Edits to a minibinder against a DUF3568 family protein

The target is a DUF3568 family protein from Verrucomicrobiota.

Target sequence: MKKLLLLSALGAAMALSSGCYSTQGGHDQFGVPFSTDTIESRYERPVAQVFAAAKEVLAFNGTLVSENLINNSLEAKVDNKRVWVRVDEPETGVARIHTQVRGPAGGADIKVASEIDKQIALKLSTMR

Starting binder sequence: MDYDDLTPEQRQRMREFFIEFDDEANMIPYERKGNNITYYYSREIERKMLRKFFREFRKRLEQ

Predicted complex (target, then binder):
């Protein structure tokens, strides 16, 4: 029992270091969100339409930092947090958007990612 | 609604309400794989979300 508590304390430090280095590899993959703590949403809409909606939502909530039209990714700063979005086409007629948000220390922020993800859904629902 | 006409306070209320709206509505099919969540939107779900969201958000602005 007590030895497990000591291991859990050391494990927590290891997990934070491992999580910070490994999961921060999202920007190592061409600066786009990927892997853990990502919200994905699928739409029966064209990729270009979903990408445009995401761009408008990010610009409304914060400041666009970069835009990559080759891999359909966006980076923005919303309050003091980094937001990454990528749009792909997993199958014909379906666009999939990936949203990931990280705070200044690199930790995931699922609440802000959910806010962004849901605002994109609402924006799309107002479009043809 | 034109989001650019909203005050910073109204934008914050909209953000907070949006999270509550999705959590309470539970209308969107989803699949969980570890720490990742995938939501599946049909055109019908998009229409239902918009109608319900604006009805409830308008109520909050009137409070």
């Amino acid at each position: 029992m007590k030895k497990l508590l000591l291991l859990s304390a050391l494990g927590a430090a290891m997990a934070l270091s491992s999580g910070c280095y490994s999961t921060q590899g999202g920007h190592d993959q061409f600066g786009v969100p990927f892997s853990t703590d990502t919200i994905e949403s699928r739409y029966e809409r064209p990729v270009a339409q979903v990408f445009a909606a995401a761009k408008e939502v990010l610009a409304f909530n914060g400041t666009l930092v970069s835009e990559n039209l080759i891999n359909n990714s966006l980076e923005a700063k919303v309050d003091n947090k980094r937001v990454w979005v990528r749009v792909d086409e997993p199958e014909t007629g379906v666009a999939r958007i990936h949203t990931q948000v990280r705070g200044p220390a690199g930790g995931a922020d699922i609440k802000v990612a959910s806010e962004i993800d849901k605002q994109i859904a609402l924006k799309l629902s107002t479009m043809r | 609604m034109d989001y650019d006409d909203l005050t910073p306070e109204q934008r914050q209320r909209m953000r907070e309400f949006f999270i509550e709206f999705d959590d309470e509505a539970n209308m969107i099919p989803y699949e969980r794989k570890g720490n990742n969540i995938t939501y599946y939107y049909s055109r019908e779900i998009e229409r239902k979300m918009l109608r319900k969201f604006f009805r409830e958000f308008r109520k909050r602005l009137e409070q």

All structures and binding effects described here are computed predictions, not measurements.

Trial 1. I28V shortens the binder's loop residue Ile28, which only grazes target Lys118. In this model, the edit appears to leave the binder no better or worse at binding, and the starting design remains the running best. Val28 makes no lasting contact, and the binder shifts on the target. Binder Arg43 gains a hydrogen bond to the backbone of target Glu44, while binder Arg15 loses its contacts with target Asp79 and Glu115. These changes may offset each other.

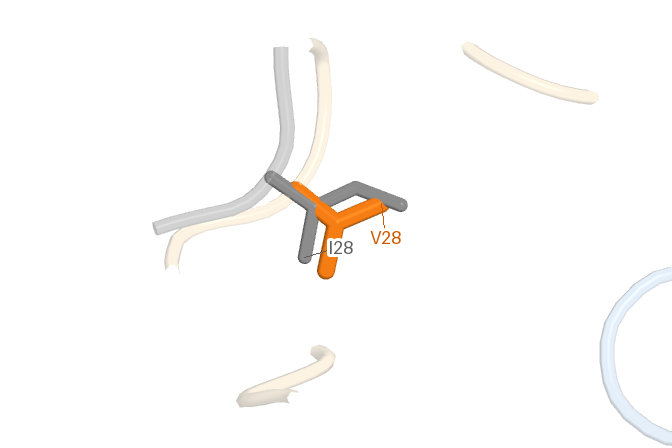
I28V, with the old binder laid onto the new pose, the old side chain in gray and the new in orange; target residues, blue in close-ups, are too distant to appear here. Each close-up shows one of several predicted models, with close polar atoms joined by dashes; only those that persist from model to model count as bonds in the text.

Trial 2. R43W replaces Arg43 in the binder's second helix, which hydrogen-bonds to the backbone of target Arg128 and lies against target Arg45 despite their like charges. If the binder takes on this edit, its engagement with the target is predicted to be severely impaired, so Arg43 stays. The edited binder cannot be placed reliably, leaving its contacts unknown. A rigid, bulky indole may be unable to reach the target backbone as the flexible arginine does.

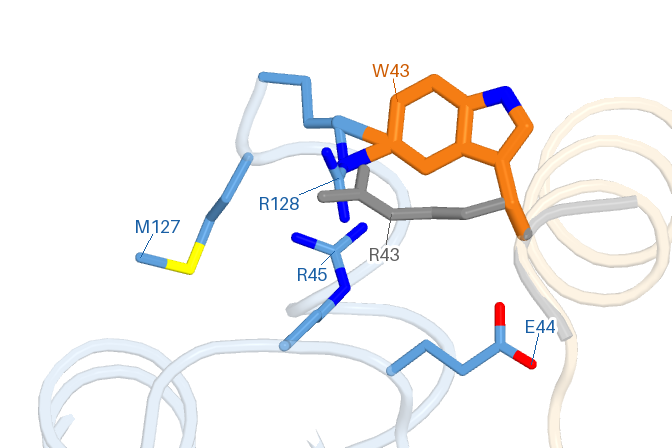
R43W, with target Glu44, Arg45, Met127 and Arg128.

Trial 3. E46D removes a methylene from Glu46 in the binder's second helix, which forms a salt bridge with target Arg45 and rests against both it and target Ser125. The edit yields a binder expected to grip the target far less firmly than the running best, and it is dropped. No dependable bound structure emerges to explain this. Since the charge is unchanged, the cause may be the position of the carboxylate or aspartate's poorer fit to a helix.

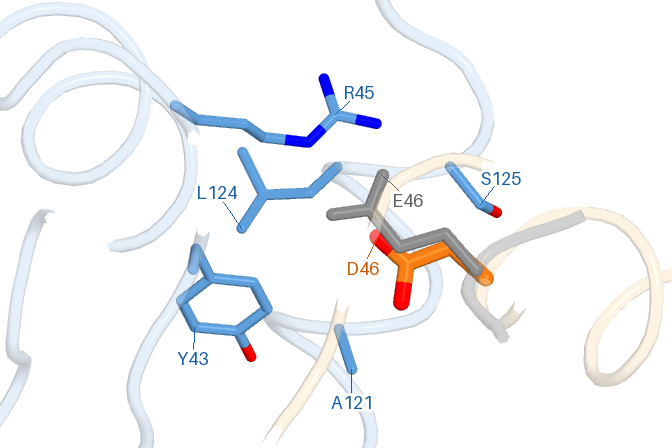
E46D, with target Tyr43, Arg45, Ala121, Leu124 and Ser125.

Trial 4. M49F puts an aromatic ring in place of Met49, which reaches from the binder's second helix to Ala121 and Leu122 on a target helix. Against the target, the M49F form is predicted to perform far better, and it becomes the running best. Phe49 keeps those contacts and adds target Lys118, suggesting that a broad ring covers this largely nonpolar patch more fully. Elsewhere, binder Asp2 meets target Thr126, and binder Tyr3 gains contact with target Val57 and a hydrogen bond to target Gln119. These gains may also contribute, although binder Phe18, Asp22 and Glu46 each lose some packing.

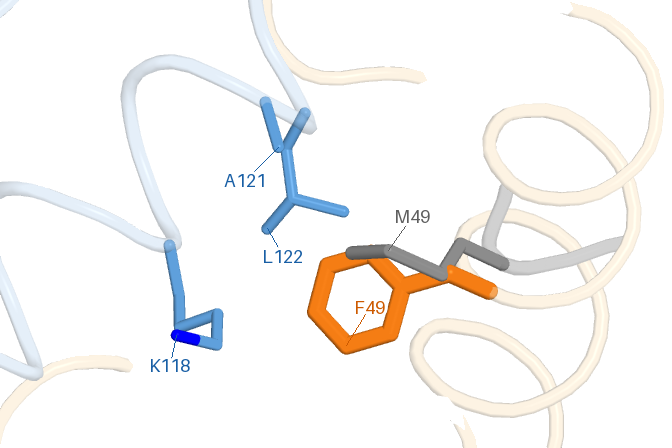
M49F, with target Lys118, Ala121 and Leu122.

Trial 5. I37N introduces a polar side chain at Ile37 in the binder's second strand, whose backbone hydrogen-bonds to those of target Thr38 and Glu40. The expectation is that I37N greatly weakens binding, and it is not kept. Asn37 still pairs with target Glu40 but no longer with target Thr38. The binder's own Thr38 loses contact with target Arg42, while binder Phe54 comes against target Leu122. Asparagine favors strands less than the β-branched isoleucine does, so this end of the pairing probably frays.

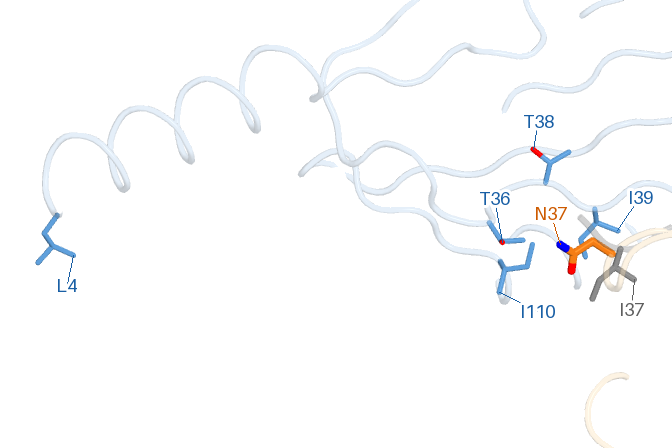
I37N, with target Thr36, Thr38, Ile39 and Ile110 among the residues drawn.

Trial 6. L50N exchanges Leu50, which sits in the binder's second helix against target Ser125, for a smaller amide. In this model, the edit appears to leave the binder better at binding the target, and it joins M49F in the running best. Asn50 touches target Leu122 as well as Ser125, and the backbone of binder Glu46 gains a hydrogen bond to that serine. A compact polar residue may suit the serine hydroxyl better than leucine and let the helices settle together.

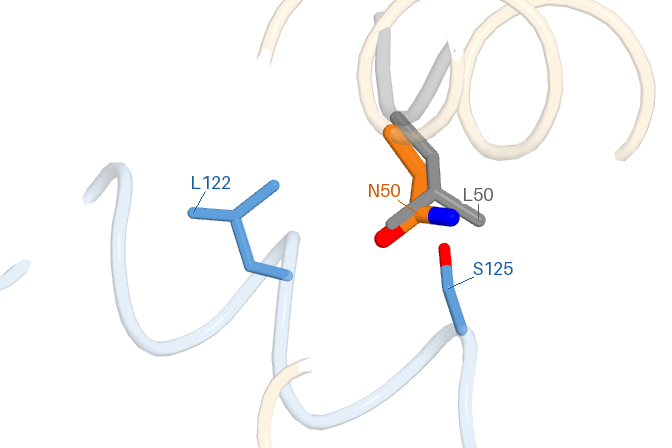
L50N, with target Leu122 and Ser125.

Trial 7. Y3D replaces Tyr3 in the binder's N-terminal loop. This tyrosine nestles among target Val57, Phe60, Gln119, Leu122 and Lys123, and hydrogen-bonds to target Asn61 and Gln119. With this edit, predicted engagement is greatly impaired, so Tyr3 is retained. Asp3 merely brushes target Lys123, the binder shifts, and binder Asp2 and Asp4 lose contacts around target Lys123 and Thr126. New contacts from binder Glu46 and Asn50 to target Ser125 do not compensate. The ring likely anchors the loop in a way that a small charged group cannot.

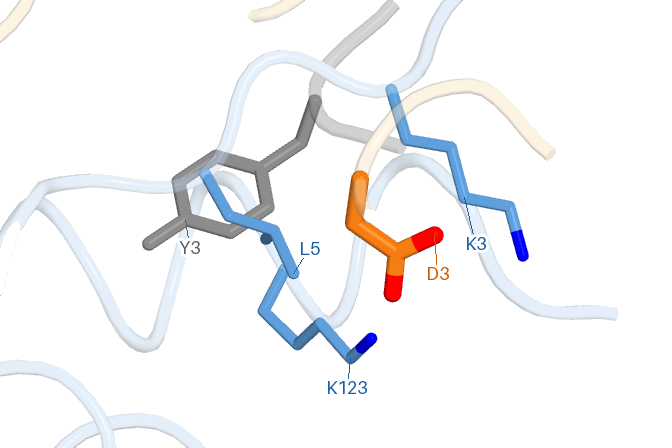
Y3D, with the old binder laid onto the new pose and target Lys3, Leu5 and Lys123 drawn.

Trial 8. K52R changes Lys52, a residue of the binder's second helix with no persistent target contact. The resulting binder is computed to grip the target about as firmly as the running best, which is unchanged. Arg52 also finds no partner, though binder Ile37 picks up a contact with target Ile39. Exchanging one positive side chain for another outside the interface presumably matters little.

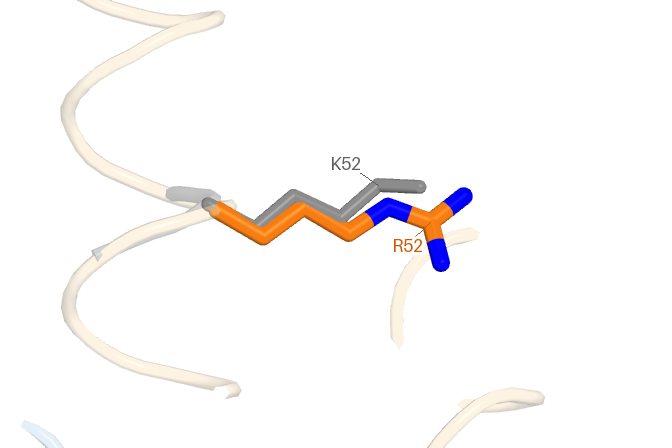
K52R, with no target residue near enough to draw.

Trial 9. D4P places proline at the binder's loop residue Asp4, which forms a salt bridge with target Lys123 and both touches and hydrogen-bonds to target Thr126. The D4P form is predicted to perform far worse than the running best and is discarded. Pro4 only skims target Lys123. Binder Asp2 loses target Thr126, and binder Tyr3 loses its packing against target Val57 and Gln119, although new contacts form at target Phe60 and Ser125. Proline removes the carboxylate and restricts the backbone, which probably also unseats the neighboring tyrosine.

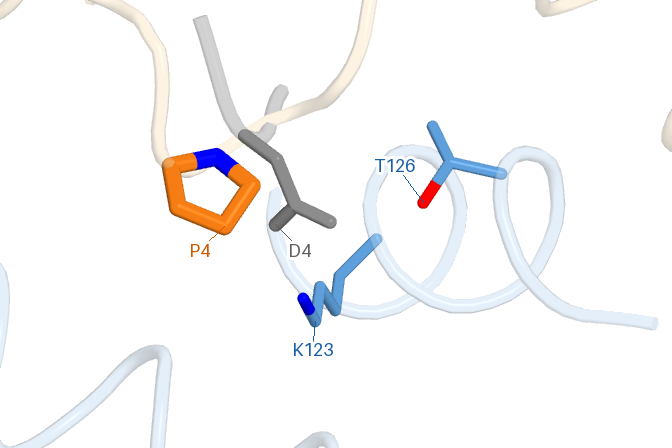
D4P, with target Lys123 and Thr126.

Trial 10. F54L reduces the size of Phe54, which extends from the binder's second helix to target Leu122. The prediction is that F54L weakens binding sharply, and Phe54 stays. Leu54 has no stable target contact. Binder Glu46 loses target Tyr43 and its backbone hydrogen bond to target Ser125, though other contacts with that serine appear, and binder Asp4 no longer rests on target Thr126. Leucine seems too short to complete the hydrophobic cluster around target Leu122.

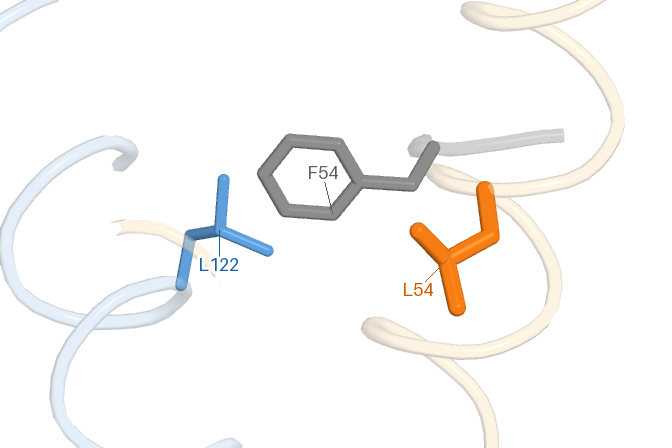
F54L, with target Leu122.

Trial 11. R13E reverses the charge of Arg13, which lies in the binder's first helix without a regular partner on the target. In this model, the edit appears to leave binding no better or worse, and it is not carried forward. Glu13 likewise makes no sustained contact, so the position is probably too far from the interface for its charge to count.

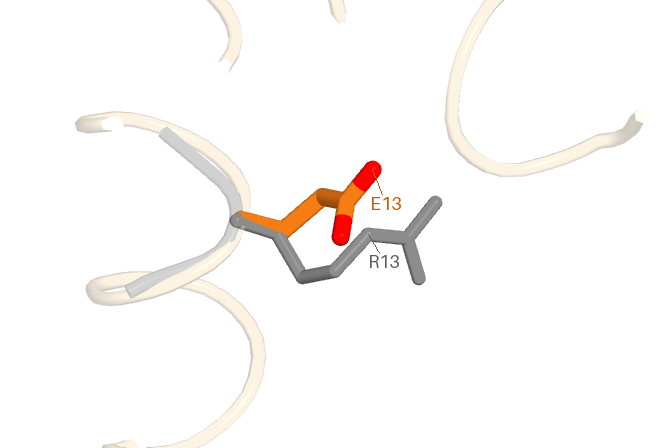
R13E, with no target residue within drawing range.

Trial 12. F18L removes the ring of Phe18 in the binder's first helix, which lies across target Glu115, Lys118 and Gln119. If the binder takes on this edit, its engagement is expected to be preserved, and the running best stands. Leu18 keeps only the contact with target Glu115. The ring's other contacts appear dispensable, perhaps because other binder residues also cover target Lys118 and Gln119.

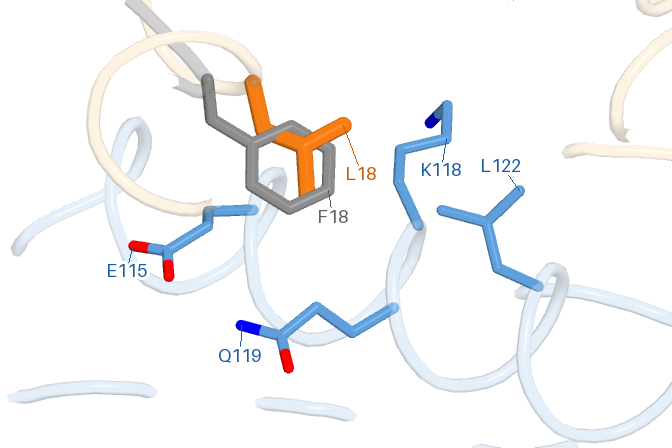
F18L, with target Glu115, Lys118, Gln119 and Leu122.

Trial 13. Q10E turns the amide of Gln10 into an acid, at a position in the binder's first helix that makes no lasting target contact. The edit yields a binder whose modelled grip is about as firm as that of the running best, and it is not adopted. Glu10 also stays out of the interface, which likely explains why the added charge is tolerated.

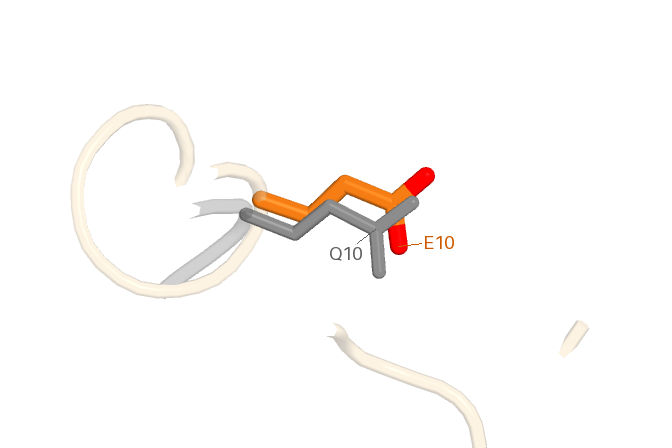
Q10E, with no target residue close enough to show.

Trial 14. E46D is now made in the binder carrying M49F/L50N. Here binder Glu46 lies against target Tyr43 and Arg45, forms a salt bridge with the latter, and hydrogen-bonds through its backbone to target Ser125. The E46D form is predicted to perform worse than the running best and is set aside. Asp46 keeps the salt bridge and the backbone hydrogen bond but loses the packing. That loss need not be the cause: holding a carboxylate so close to the backbone may itself strain the helix or its fit to the target.

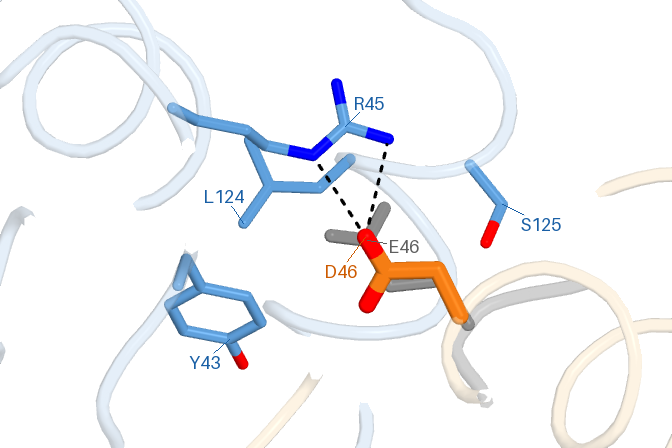
E46D, with target Tyr43, Arg45, Leu124 and Ser125.

Trial 15. D22L substitutes a hydrophobic residue for Asp22 in the binder's first helix, which in the running best makes only glancing contact with target Ser114. The expectation is that D22L leaves binding essentially unchanged, and Asp22 is kept. Leu22 does settle against target Ser114, but a nonpolar contact with a small polar residue probably offers little gain.

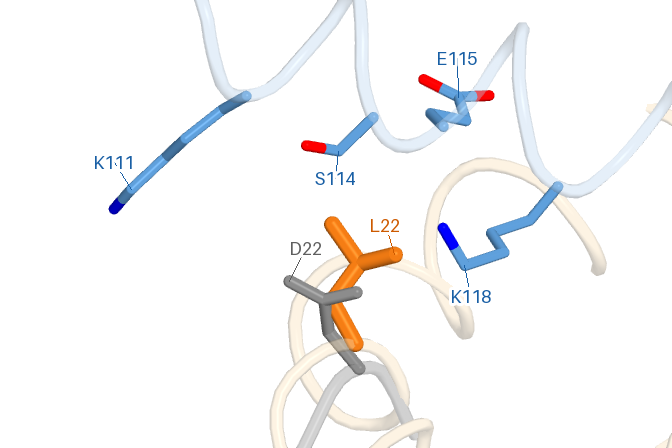
D22L, with target Lys111, Ser114, Glu115 and Lys118.

Trial 16. E46G deletes the side chain of binder Glu46, which touches target Tyr43 and forms the salt bridge with target Arg45. In this model, the binder appears no better or worse at binding, and the running best keeps Glu46. Gly46 retains the backbone hydrogen bond to target Ser125, and binder Tyr41 gains a backbone pairing with target Glu44. The salt bridge and packing thus seem dispensable, possibly because the new pairing makes up for them. This suggests that aspartate carries a penalty of its own, beyond lost contacts.

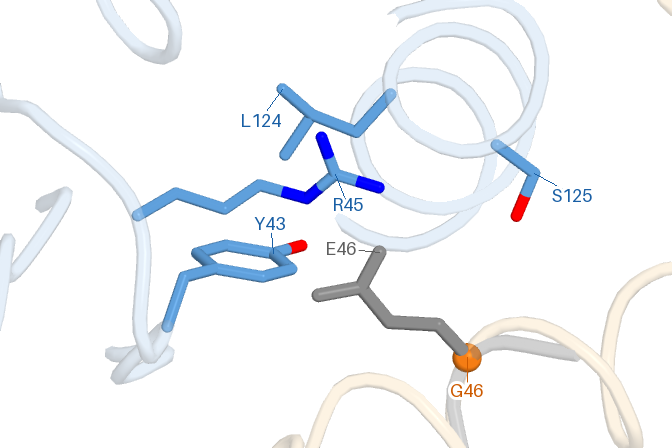
E46G, with target Tyr43, Arg45, Leu124 and Ser125.

Trial 17. Y39L replaces Tyr39 in the binder's second strand. Its side chain contacts target Ile39, Ser41 and Lys118, and its backbone pairs with target Glu40 and Arg42. With this edit, engagement is predicted to be preserved, and the running best is unchanged. Leu39 keeps the pairing and the contact with target Ser41. Binder Ile28 loses target Lys118, but binder Ile37 takes up target Ile39 and binder Asn35 gains a hydrogen bond to target Thr36. The backbone pairing likely matters more here than the ring.

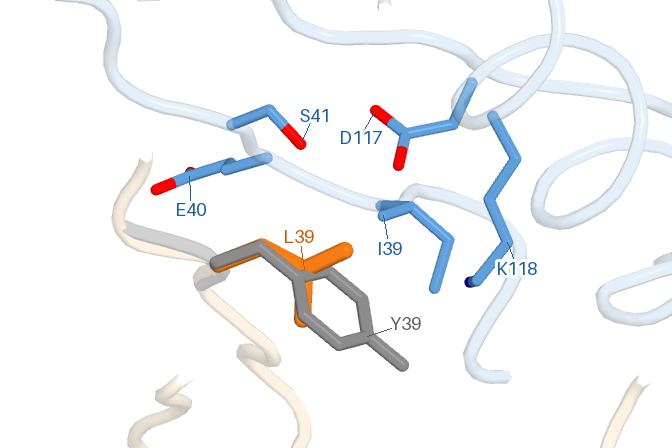
Y39L, with target Ile39, Glu40, Ser41, Asp117 and Lys118.

Trial 18. Y40F removes the hydroxyl from Tyr40, which rests on target Arg42 from the binder's second strand. The edit yields a binder predicted to hold the target about as firmly as the running best, and it is not taken up. Phe40 rests on the same arginine, suggesting that the ring alone supplies this contact.

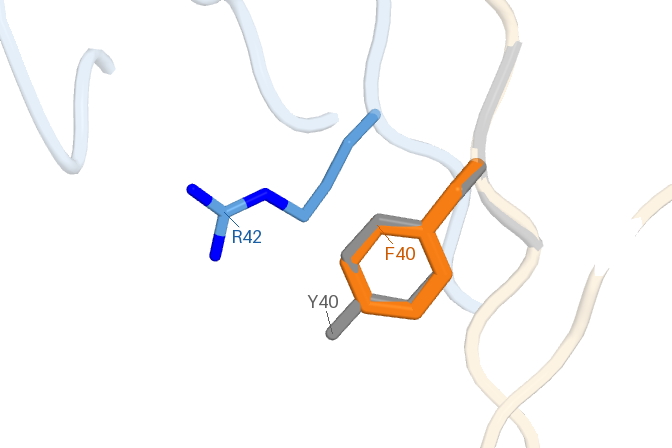
Y40F, with target Arg42.

Trial 19. N35L changes the binder's loop residue Asn35, which touches target Thr36 and hydrogen-bonds to it through the backbone. The N35L form is computed to perform on a par with the running best, so Asn35 remains. Leu35 keeps the hydrogen bond and leans on target Phe34 instead. One peripheral contact appears to be traded for another of similar value.

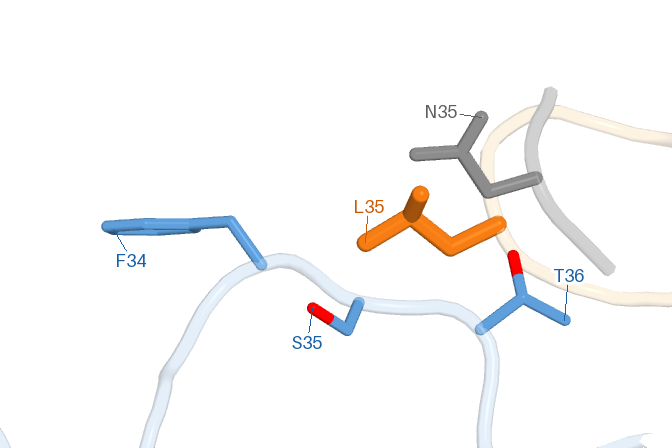
N35L, with target Phe34, Ser35 and Thr36.

The overall best design carries M49F/L50N. It is predicted to bind far better than the starting design, and its interface is modelled with confidence.

Final binder sequence: MDYDDLTPEQRQRMREFFIEFDDEANMIPYERKGNNITYYYSREIERKFNRKFFREFRKRLEQ

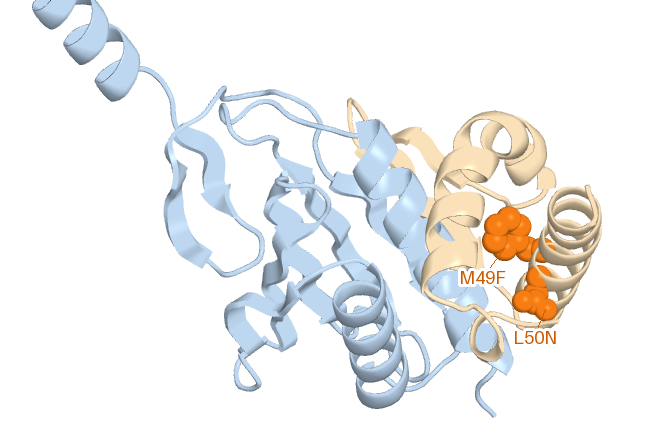
The whole final complex, with the target in pale blue, the binder in pale orange and the side chains changed by M49F/L50N as orange spheres.

The predictions favor a binder that covers the target helix around Leu122 with aromatic side chains. Phenylalanine is preferred to methionine at binder position 49 and to leucine at position 54, and binder Phe53, which is untested, joins the same cluster. Beside target Ser125, binder position 50 does better with a compact, polar asparagine than with leucine. In the binder's N-terminal loop, the predictions favor Tyr3, lodged between target Phe60 and that helix, and Asp4, which engages target Lys123 and Thr126.

They also favor an intact backbone pairing between the binder's second strand and target Glu40 and Arg42, with a strand-forming residue such as isoleucine at binder position 37. Binder position 43 is best left as arginine, which reaches the target backbone. There is more freedom at binder positions 18, 22, 28, 35, 39 and 40, and outside the interface at 10, 13 and 52, where the substitutions tried change predicted binding little. The binder residues to avoid, on these predictions, are aspartate at 3, proline at 4, asparagine at 37, tryptophan at 43, leucine at 54 and aspartate at 46, a position that accepts either glutamate or glycine.